# Mutational analysis of a minibinder against a bacterial DUF2267 domain-containing protein

A helical tyrosine near the N-terminus, offering a ring for packing and a hydroxyl for hydrogen bonding, marks the binding site on this bacterial DUF2267 domain-containing protein. All structures and outcomes here were computed, and none was tested experimentally.

Target sequence: MPVPVEYQRASDDFYRYLIDARDTAGLWSTHVTYTMTQGVFQTFRRRLSTEDAIAFANVLPICLKALFVTDWNTNEPQKPFETREEMTKEVKSLRREHNFSTETAIRDVATVLRRYVDEEAFDRVLAQLPDGAFDFWEV

Starting binder sequence: DEDEEEEEELEEFREEIRKGLNELLERFYEKQKSGKLSNEEQIDYYQEIGSLLNMIPLVDKRLDEIRSQ

A model of the two together, with the target as the first chain:
């Protein structure tokens, strides 16, 4: 077998994630769920150094890893972790016209994402990231 | 009609995106198993994959608009 099953099924697994997250968040379409996931990822990523962001991305499924690193300006100043309320406002600001993320967006993405990762590896990498990173993904 | 034709063209484009994504993932796997990719090179590959992914919501949004008319 020249290509692992994970790579062969990567796009289908990504759509499965989107459907699961749509249903969990109570959204009507996968395209708005896509934007919600982007917002959560970009909000979290902005609090990490480049090396820490890569370490986190490595525990993600392939297409979610790709989404996590998309549109990444590594020259932007790193931001501190803030309250979930403040960071949720940041999530909702991404592409305002197309963003229908809810007040529970971070929790909903975290709930679903944990179903698609090795949770032990996920928690292990978060414990090595700056303070606030573990709490960001707390369900 | 024109909406029916647009819908079919969008579905074909969506399938072309899926095929392109799978081909890109195969190429990335072949290079990654060599063990010679730096972190920067891996990021570049994932960003190329992400560029294809970003086209999906644009297509799906237009399909939803046509189907809800």
């Amino acid at each position: 077998m020249p290509v692992p099953v994970e790579y062969q099924r990567a796009s289908d697994d990504f759509y499965r994630y989107l459907i699961d997250a749509r249903d969990t968040a109570g959204l009507w379409s996968t395209h708005v769920t896509y934007t919600m996931t982007q917002g959560v990822f970009q909000t979290f990523r902005r609090r990490l150094s480049t090396e820490d962001a890569i370490a986190f991305a490595n525990v993600l499924p392939i297409c979610l890893k790709a989404l996590f690193v998309t549109d990444w300006n590594t020259n932007e100043p790193q931001k501190p972790f803030e309250t979930r309320e403040e960071m949720t406002k940041e999530v909702k600001s991404l592409r305002r016209e197309h963003n229908f993320s809810t007040e529970t967006a971070i929790r909903d993405v975290a709930t679903v994402l944990r179903r698609y990762v090795d949770e032990e590896a996920f928690d292990r990498v978060l414990a090595q990231l700056p303070d606030g990173a573990f709490d960001f993904w707390e369900v | 009609d024109e909406d029916e034709e647009e819908e079919e063209e969008l579905e074909e484009f969506r399938e072309e995106i899926r095929k392109g994504l799978n081909e890109l993932l195969e190429r990335f796997y072949e290079k990654q198993k060599s063990g010679k990719l730096s972190n920067e090179e891996q990021i570049d590959y994932y960003q190329e994959i992400g560029s294809l992914l970003n086209m999906i919501p644009l297509v799906d949004k237009r399909l939803d608009e046509i189907r809800s008319q």

The 69-residue binder met the target with two helices. Each variant was built on, and compared with, the best design so far, called the template. Mutations always refer to the binder.

## 1. N22Y + Y29I + Y46I

On helix 1, N22 hydrogen-bonded to target S11, and Y29 lay against target V3, P4 and Y7. On helix 2, Y46 packed along target K65, A66 and V69 and hydrogen-bonded to K65.

The variant ranked far worse, and its binding mode was uncertain. Replacing two broad rings with isoleucine may have left too little packing surface, although the bulk added at position 22 could also have contributed.

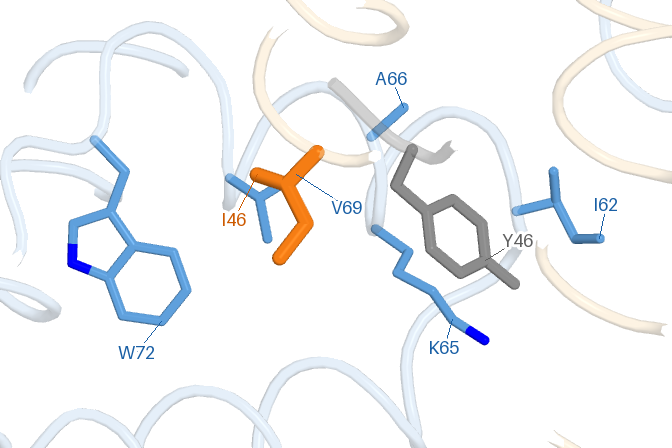
Y46I is shown with target I62, K65, A66, V69 and W72, with the old side chain gray, the new one orange and target residues blue. Throughout, dashed lines are the polar contacts of just the one model drawn; the description keeps to bonds found in a majority of the models.

## 2. L25I + Y29W

Both positions lie on one face of helix 1, where L25 touched target I62 and Y29 covered target V3, P4 and Y7.

The pair was computed to be strongly favorable and became the template. I25 kept I62 and added target Y7 and A10, while W29 extended its reach to target M1. Binder F28 also met Y7 and binder Y46 met I62, though contacts with target I54 and W72 thinned. The larger indole and branched isoleucine probably fitted the nonpolar surface around Y7 better, but their contributions were not separated.

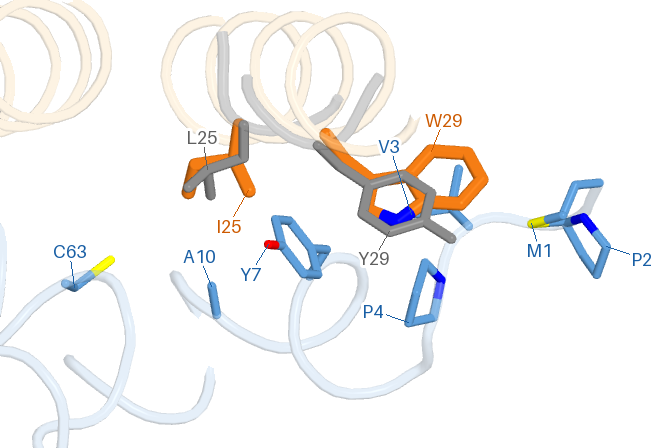
Y29W and L25I are shown with target M1, P2, V3, P4, Y7, A10 and C63.

## 3. R14P + Y46F + L53M

R14 on helix 1 only grazed target Y15. On helix 2, Y46 lay on target I62, K65 and A66, hydrogen-bonding to K65, and L53 nestled among target F14, Y34 and C63.

This combination ranked far below the template. P14 made no lasting contact, F46 kept its packing without the hydrogen bond, and M53 added target L67. Since packing largely survived, a proline disturbing helix 1 or the missing hydroxyl may explain the decline.

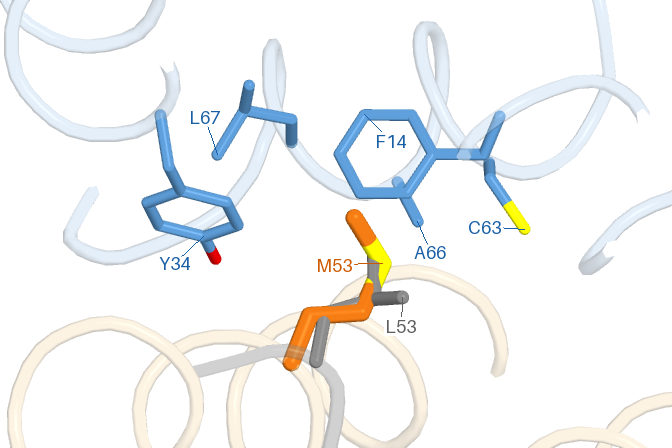
L53M is shown with target F14, Y34, C63, A66 and L67.

## 4. E26Y + K61P

E26 on helix 1 rested against target V3, and K61, late in helix 2, against target H31 and H98.

The mutations were computed to be highly unfavorable, and the binder could not be placed reliably. Proline lacks the amide hydrogen that a helix needs, making K61P the likelier cause.

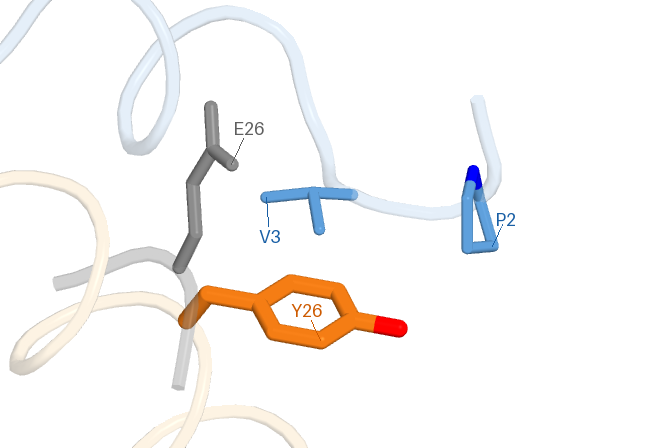
E26Y is shown beside target P2 and V3.

## 5. I25Y + N54K

I25 sat between target Y7, A10 and I62. N54, midway along helix 2, hydrogen-bonded to target Y34 and Q38.

A far worse ranking followed, with no dependable model of the complex. Tyrosine may have been too large for the space at position 25, and lysine could not readily reproduce the bonding geometry of a short amide.

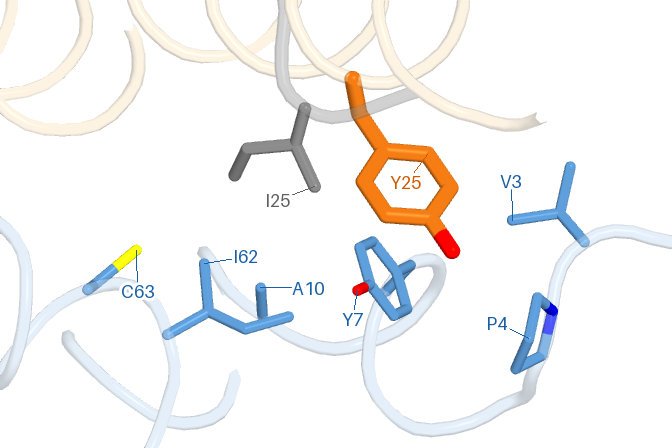
I25Y, laid onto the template's pose, is shown with target V3, P4, Y7, A10, I62 and C63.

## 6. N22H + N54T + D60S

All three original side chains made hydrogen bonds: N22 to target S11, N54 to target Y34 and Q38, and D60, on helix 2, to target T30.

The variant ranked much worse and had no well-defined position on the target. The replacements were still polar but differed in reach and shape, which suggests that polarity alone was insufficient at one or more of these sites.

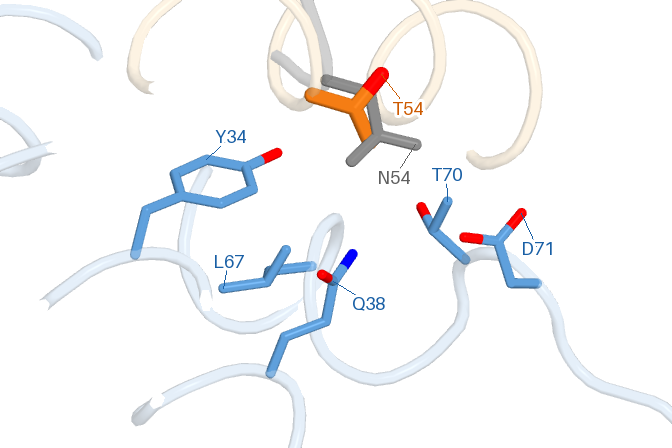
N54T, laid onto the template's pose, is shown with target Y34, Q38, L67, T70 and D71.

## 7. I25V + D60L

I25 packed against target Y7, A10 and I62, while D60 accepted a hydrogen bond from target T30.

Together the mutations were computed to be strongly unfavorable, leaving the docking in doubt. Valine is one carbon shorter than isoleucine and may have underfilled the site, whereas leucine has no side-chain group able to bond with T30.

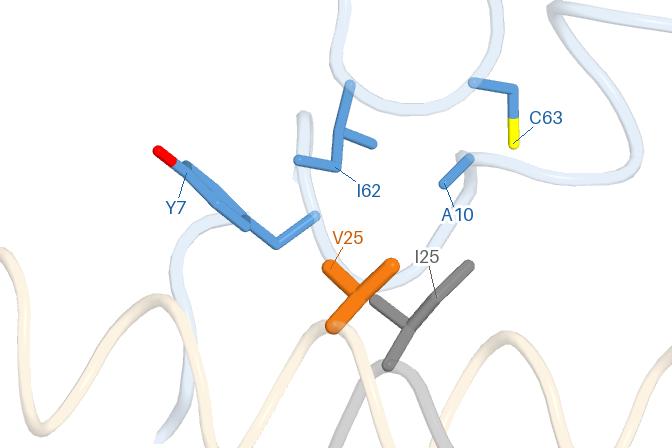
I25V is shown with target Y7, A10, I62 and C63.

## 8. E15A + Q42T + N54G

Neither E15 on helix 1 nor Q42 on helix 2 touched the target consistently. N54 was bonded to target Y34 and Q38.

The result ranked far worse, without a trustworthy binding mode. Glycine removes the amide and tends to loosen helices. Every replacement of N54 had accompanied a steep decline, suggesting that it mattered, although it was never mutated alone.

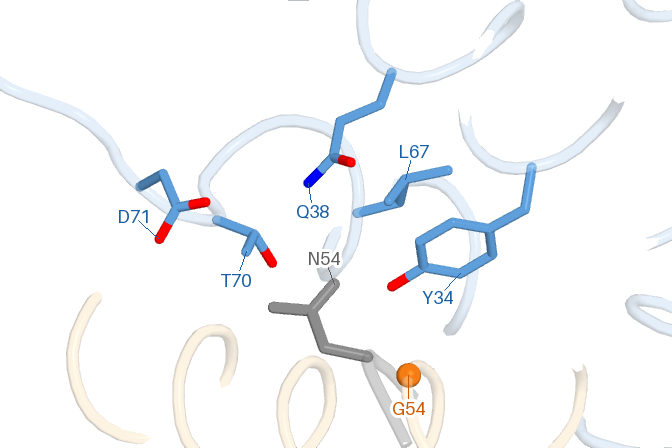
N54G is shown with target Y34, Q38, L67, T70 and D71.

## 9. E9R + N22D + Q32E

Along helix 1, E9 had no regular target partner, N22 hydrogen-bonded to target S11, and Q32 to target Y7.

This variant ranked better and was carried forward as the template. R9 stayed clear of the target, D22 and E32 kept their predecessors' hydrogen bonds, and binder R18 gained packing on target Y15. Carboxylates match the shape of the amides they replaced and may have accepted bonds from the target hydroxyls more strongly. Binder R9 might also have eased repulsion in an acidic stretch, so no single mutation could be credited.

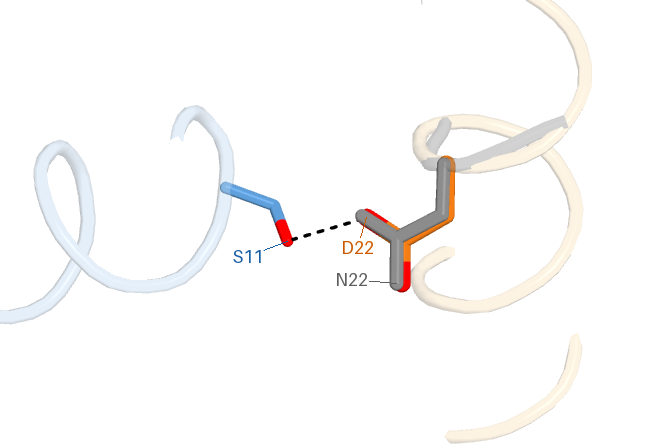
N22D is shown beside target S11.

## 10. R18I + E32K

R18 on helix 1 formed a salt bridge with target D12, hydrogen-bonded to target S11 and lay against target Y15. E32 was bonded to target Y7.

The pair was computed to be very unfavorable. I18 merely packed on S11, and K32 lost the bond to Y7 while placing a positive charge near target K65. Binder Q47 and D64 also lost their partners. Removing an attractive charge pair and adding a repulsive one offered a plausible explanation.

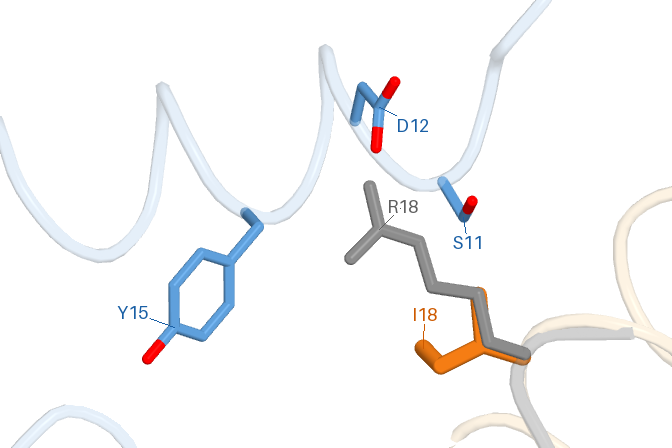
R18I is shown with target S11, D12 and Y15.

## 11. Q47K + I49F + D64L

On helix 2, Q47 packed on target V69 and hydrogen-bonded to its backbone, I49 touched target A66, and D64 was bonded to target S29.

These mutations ranked far worse, and no reliable complex emerged. Phenylalanine may have crowded A66, while the other two replacements put hydrogen bonds at risk.

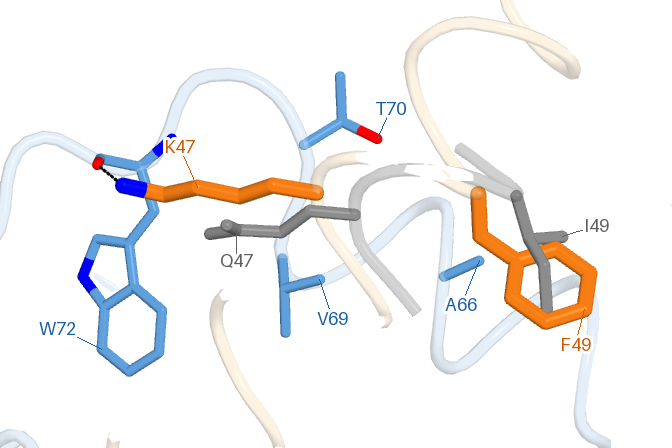
Q47K and I49F are shown with target A66, V69, T70 and W72.

## 12. I43N

I43, early in helix 2, packed against target I54.

This single mutation was computed to be strongly unfavorable. N43 did not hold onto the target, and helix 1 was affected as well: binder F28 and E32 lost target Y7, and binder E26 lost target V3. The hydrophobic contact with I54 probably helped seat this end of the binder, a role that a small polar amide could not fill.

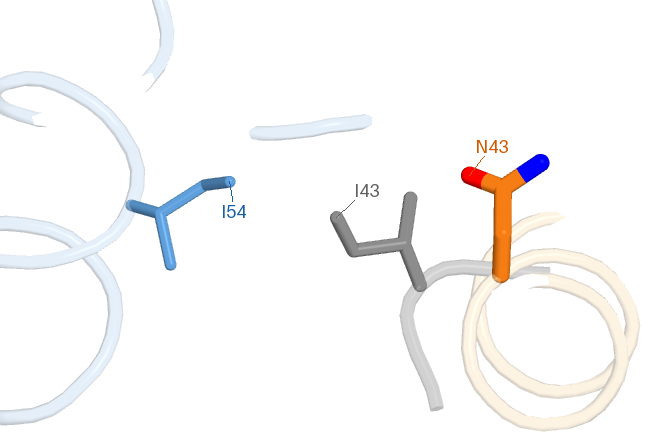
I43N is shown beside target I54.

## 13. E26Y + K33V + D64S

On helix 1, E26 touched target V3 and K33 brushed target M1. D64 on helix 2 hydrogen-bonded to target S29.

The variant ranked about level with the template, which was retained. Y26 still packed on V3, V33 had no stable contact, and S64 only skimmed target W28, S29 and H31. These peripheral positions appeared tolerant, which strengthened the case against K61P in variant 4.

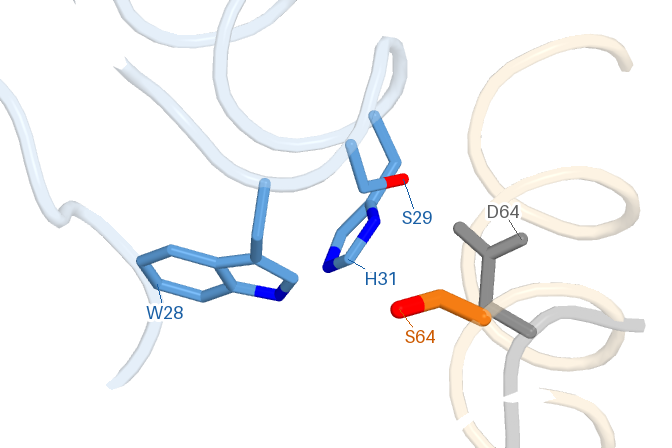
D64S is shown with target W28, S29 and H31.

## 14. F28G + L53A + I56R

F28 on helix 1 lay against target Y7. On helix 2, L53 contacted target F14, Y34 and C63, and I56 contacted target F14 and Y15.

The set ranked far below the template, with the binder's placement unresolved. Glycine and alanine removed much hydrophobic surface, and arginine brought a charge to an aromatic patch. Any of these could have undermined the interface.

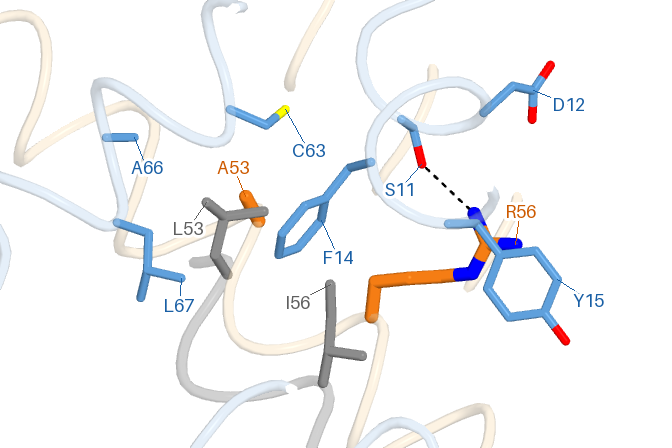
L53A and I56R are shown with target S11, D12, F14, Y15, C63, A66 and L67.

## 15. R18Q + E32K + K61Q

R18 engaged target S11, D12 and Y15, E32 was bonded to target Y7, and K61 leaned on target H31.

The computed effect was highly unfavorable, and the binding mode was unclear. Neutral glutamine cannot form a salt bridge with D12, and K32 may again have opposed target K65. Because both R18 replacements came with E32K, the two effects could not be distinguished.

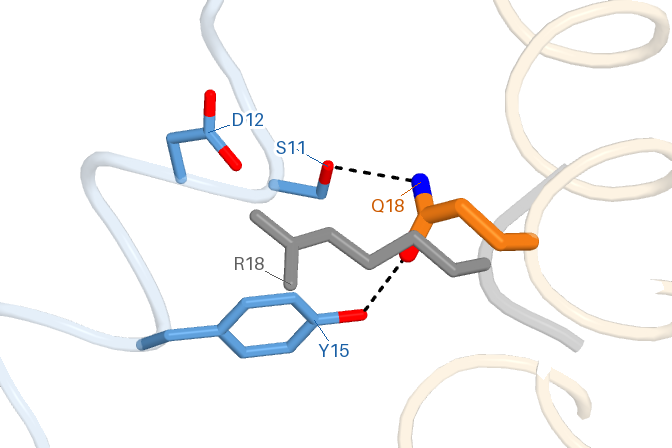
R18Q is shown with target S11, D12 and Y15.

## 16. M55Q

M55 lay on helix 2 without a persistent target contact.

The ranking was essentially unchanged, and the template was kept. Q55 likewise stayed out of the interface, where another helix-compatible side chain presumably made little difference.

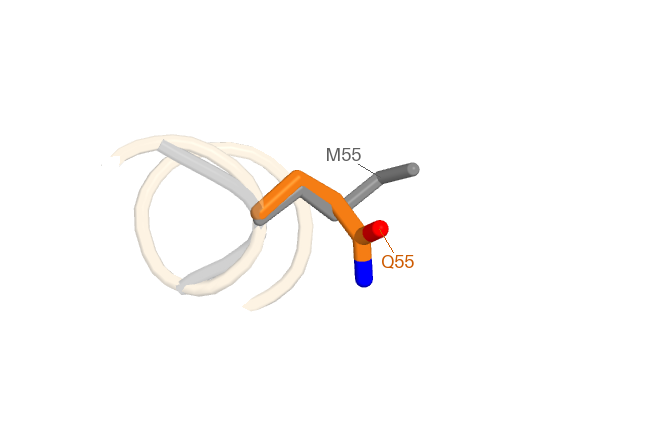
M55Q is shown with no target residue close enough to be drawn.

## 17. W29K + Y46V

W29 covered target V3, P4 and Y7, and Y46 spanned target I62, K65 and A66.

The double mutant ranked much worse. K29 made no sustained contact, while V46 kept K65 and A66 but exchanged I62 for target V69. Binder L21, I25 and E26 also lost packing, and new polar contacts elsewhere did not compensate. As in variant 1, removing both rings probably deprived the interface of broad hydrophobic supports.

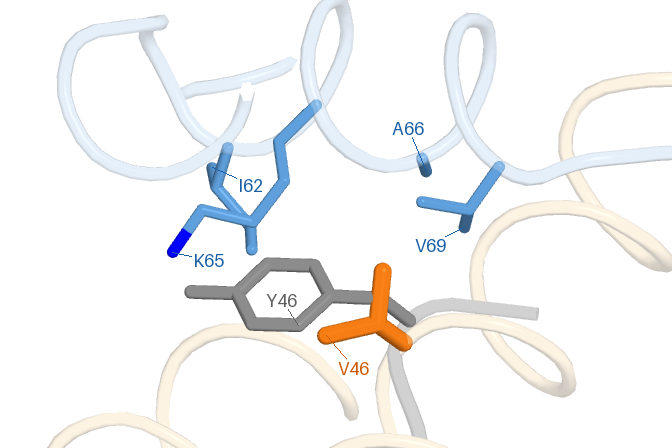
Y46V is shown with target I62, K65, A66 and V69.

## 18. Q47E + I49V

Q47 packed on target V69 and hydrogen-bonded to its backbone, and I49 sat against target A66.

Although both changes were conservative, they were computed to be strongly unfavorable. E47 only grazed target V69, T70 and W72. V49 still touched A66, but binder Y46 lost target I62. Glutamate cannot donate a side-chain hydrogen bond as glutamine does, which may explain the lost link to the V69 backbone; the smaller valine may also have loosened the packing.

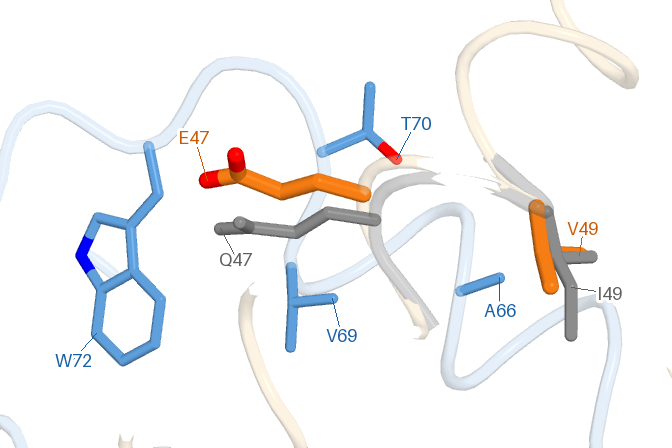
Q47E and I49V are shown with target A66, V69, T70 and W72.

## 19. P57N

P57, within helix 2, packed on target H31 and Y34.

The mutation ranked better and gave the new template. N57 kept the same partners. Elsewhere, binder R18 gained packing on target S11 and binder W29 on target P2, while binder I25 lost target I62, binder F28 lost target Y7, and binder L53 lost its backbone bond to Y34. These mixed changes did not explain the gain, which may instead reflect a more regular helix once the proline was gone.

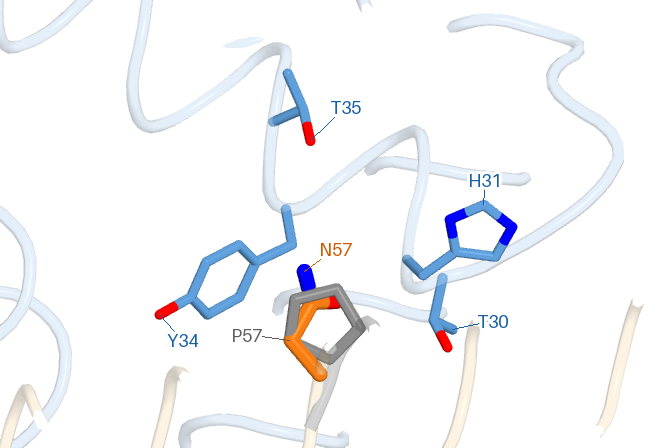
P57N is shown with target T30, H31, Y34 and T35.

## Final design and what the target favors

The best design was variant 19, which carried E9R + N22D + L25I + Y29W + Q32E + P57N. It ranked far better than the starting binder, and its interface was predicted with confidence.

Final binder sequence: DEDEEEEERLEEFREEIRKGLDELIERFWEKEKSGKLSNEEQIDYYQEIGSLLNMINLVDKRLDEIRSQ

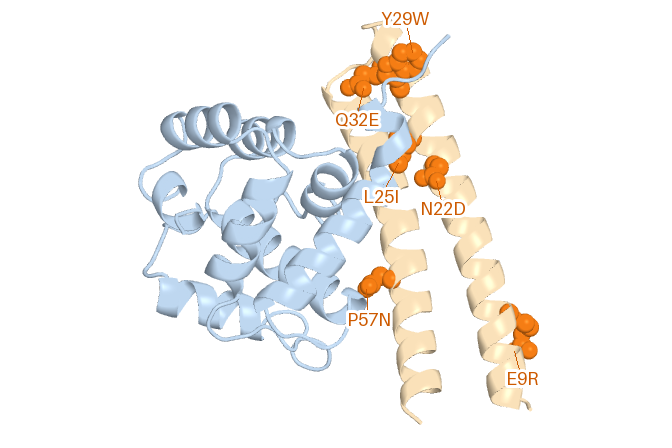
The final complex is shown with the target pale blue, the binder pale orange and side chains that differ from the start as orange spheres.

The predictions favored hydrophobic packing from both binder helices. On helix 1, this meant tryptophan at position 29 over the target's N-terminus and Y7, together with isoleucine at 25. On helix 2, it meant isoleucine at 43 against target I54, tyrosine at 46 along target I62, K65 and A66, and aliphatic side chains at 49, 53 and 56 facing target A66, F14, Y34 and Y15.

Around this core, the models preferred closely matched polar groups on the binder: arginine at 18 for target D12, carboxylates at 22 and 32 for target S11 and Y7, glutamine at 47 for the target V69 backbone, and asparagine at 54 and 57 beside target Y34. Binder positions 26, 33, 55 and 64 tolerated some change.

The predictions argued against helical prolines, a polar residue at 43, removal of the rings at 29 and 46, and positive charge near target K65. Only the effects at 43, 55 and 57 were isolated by single mutations; the other preferences were inferred from combinations.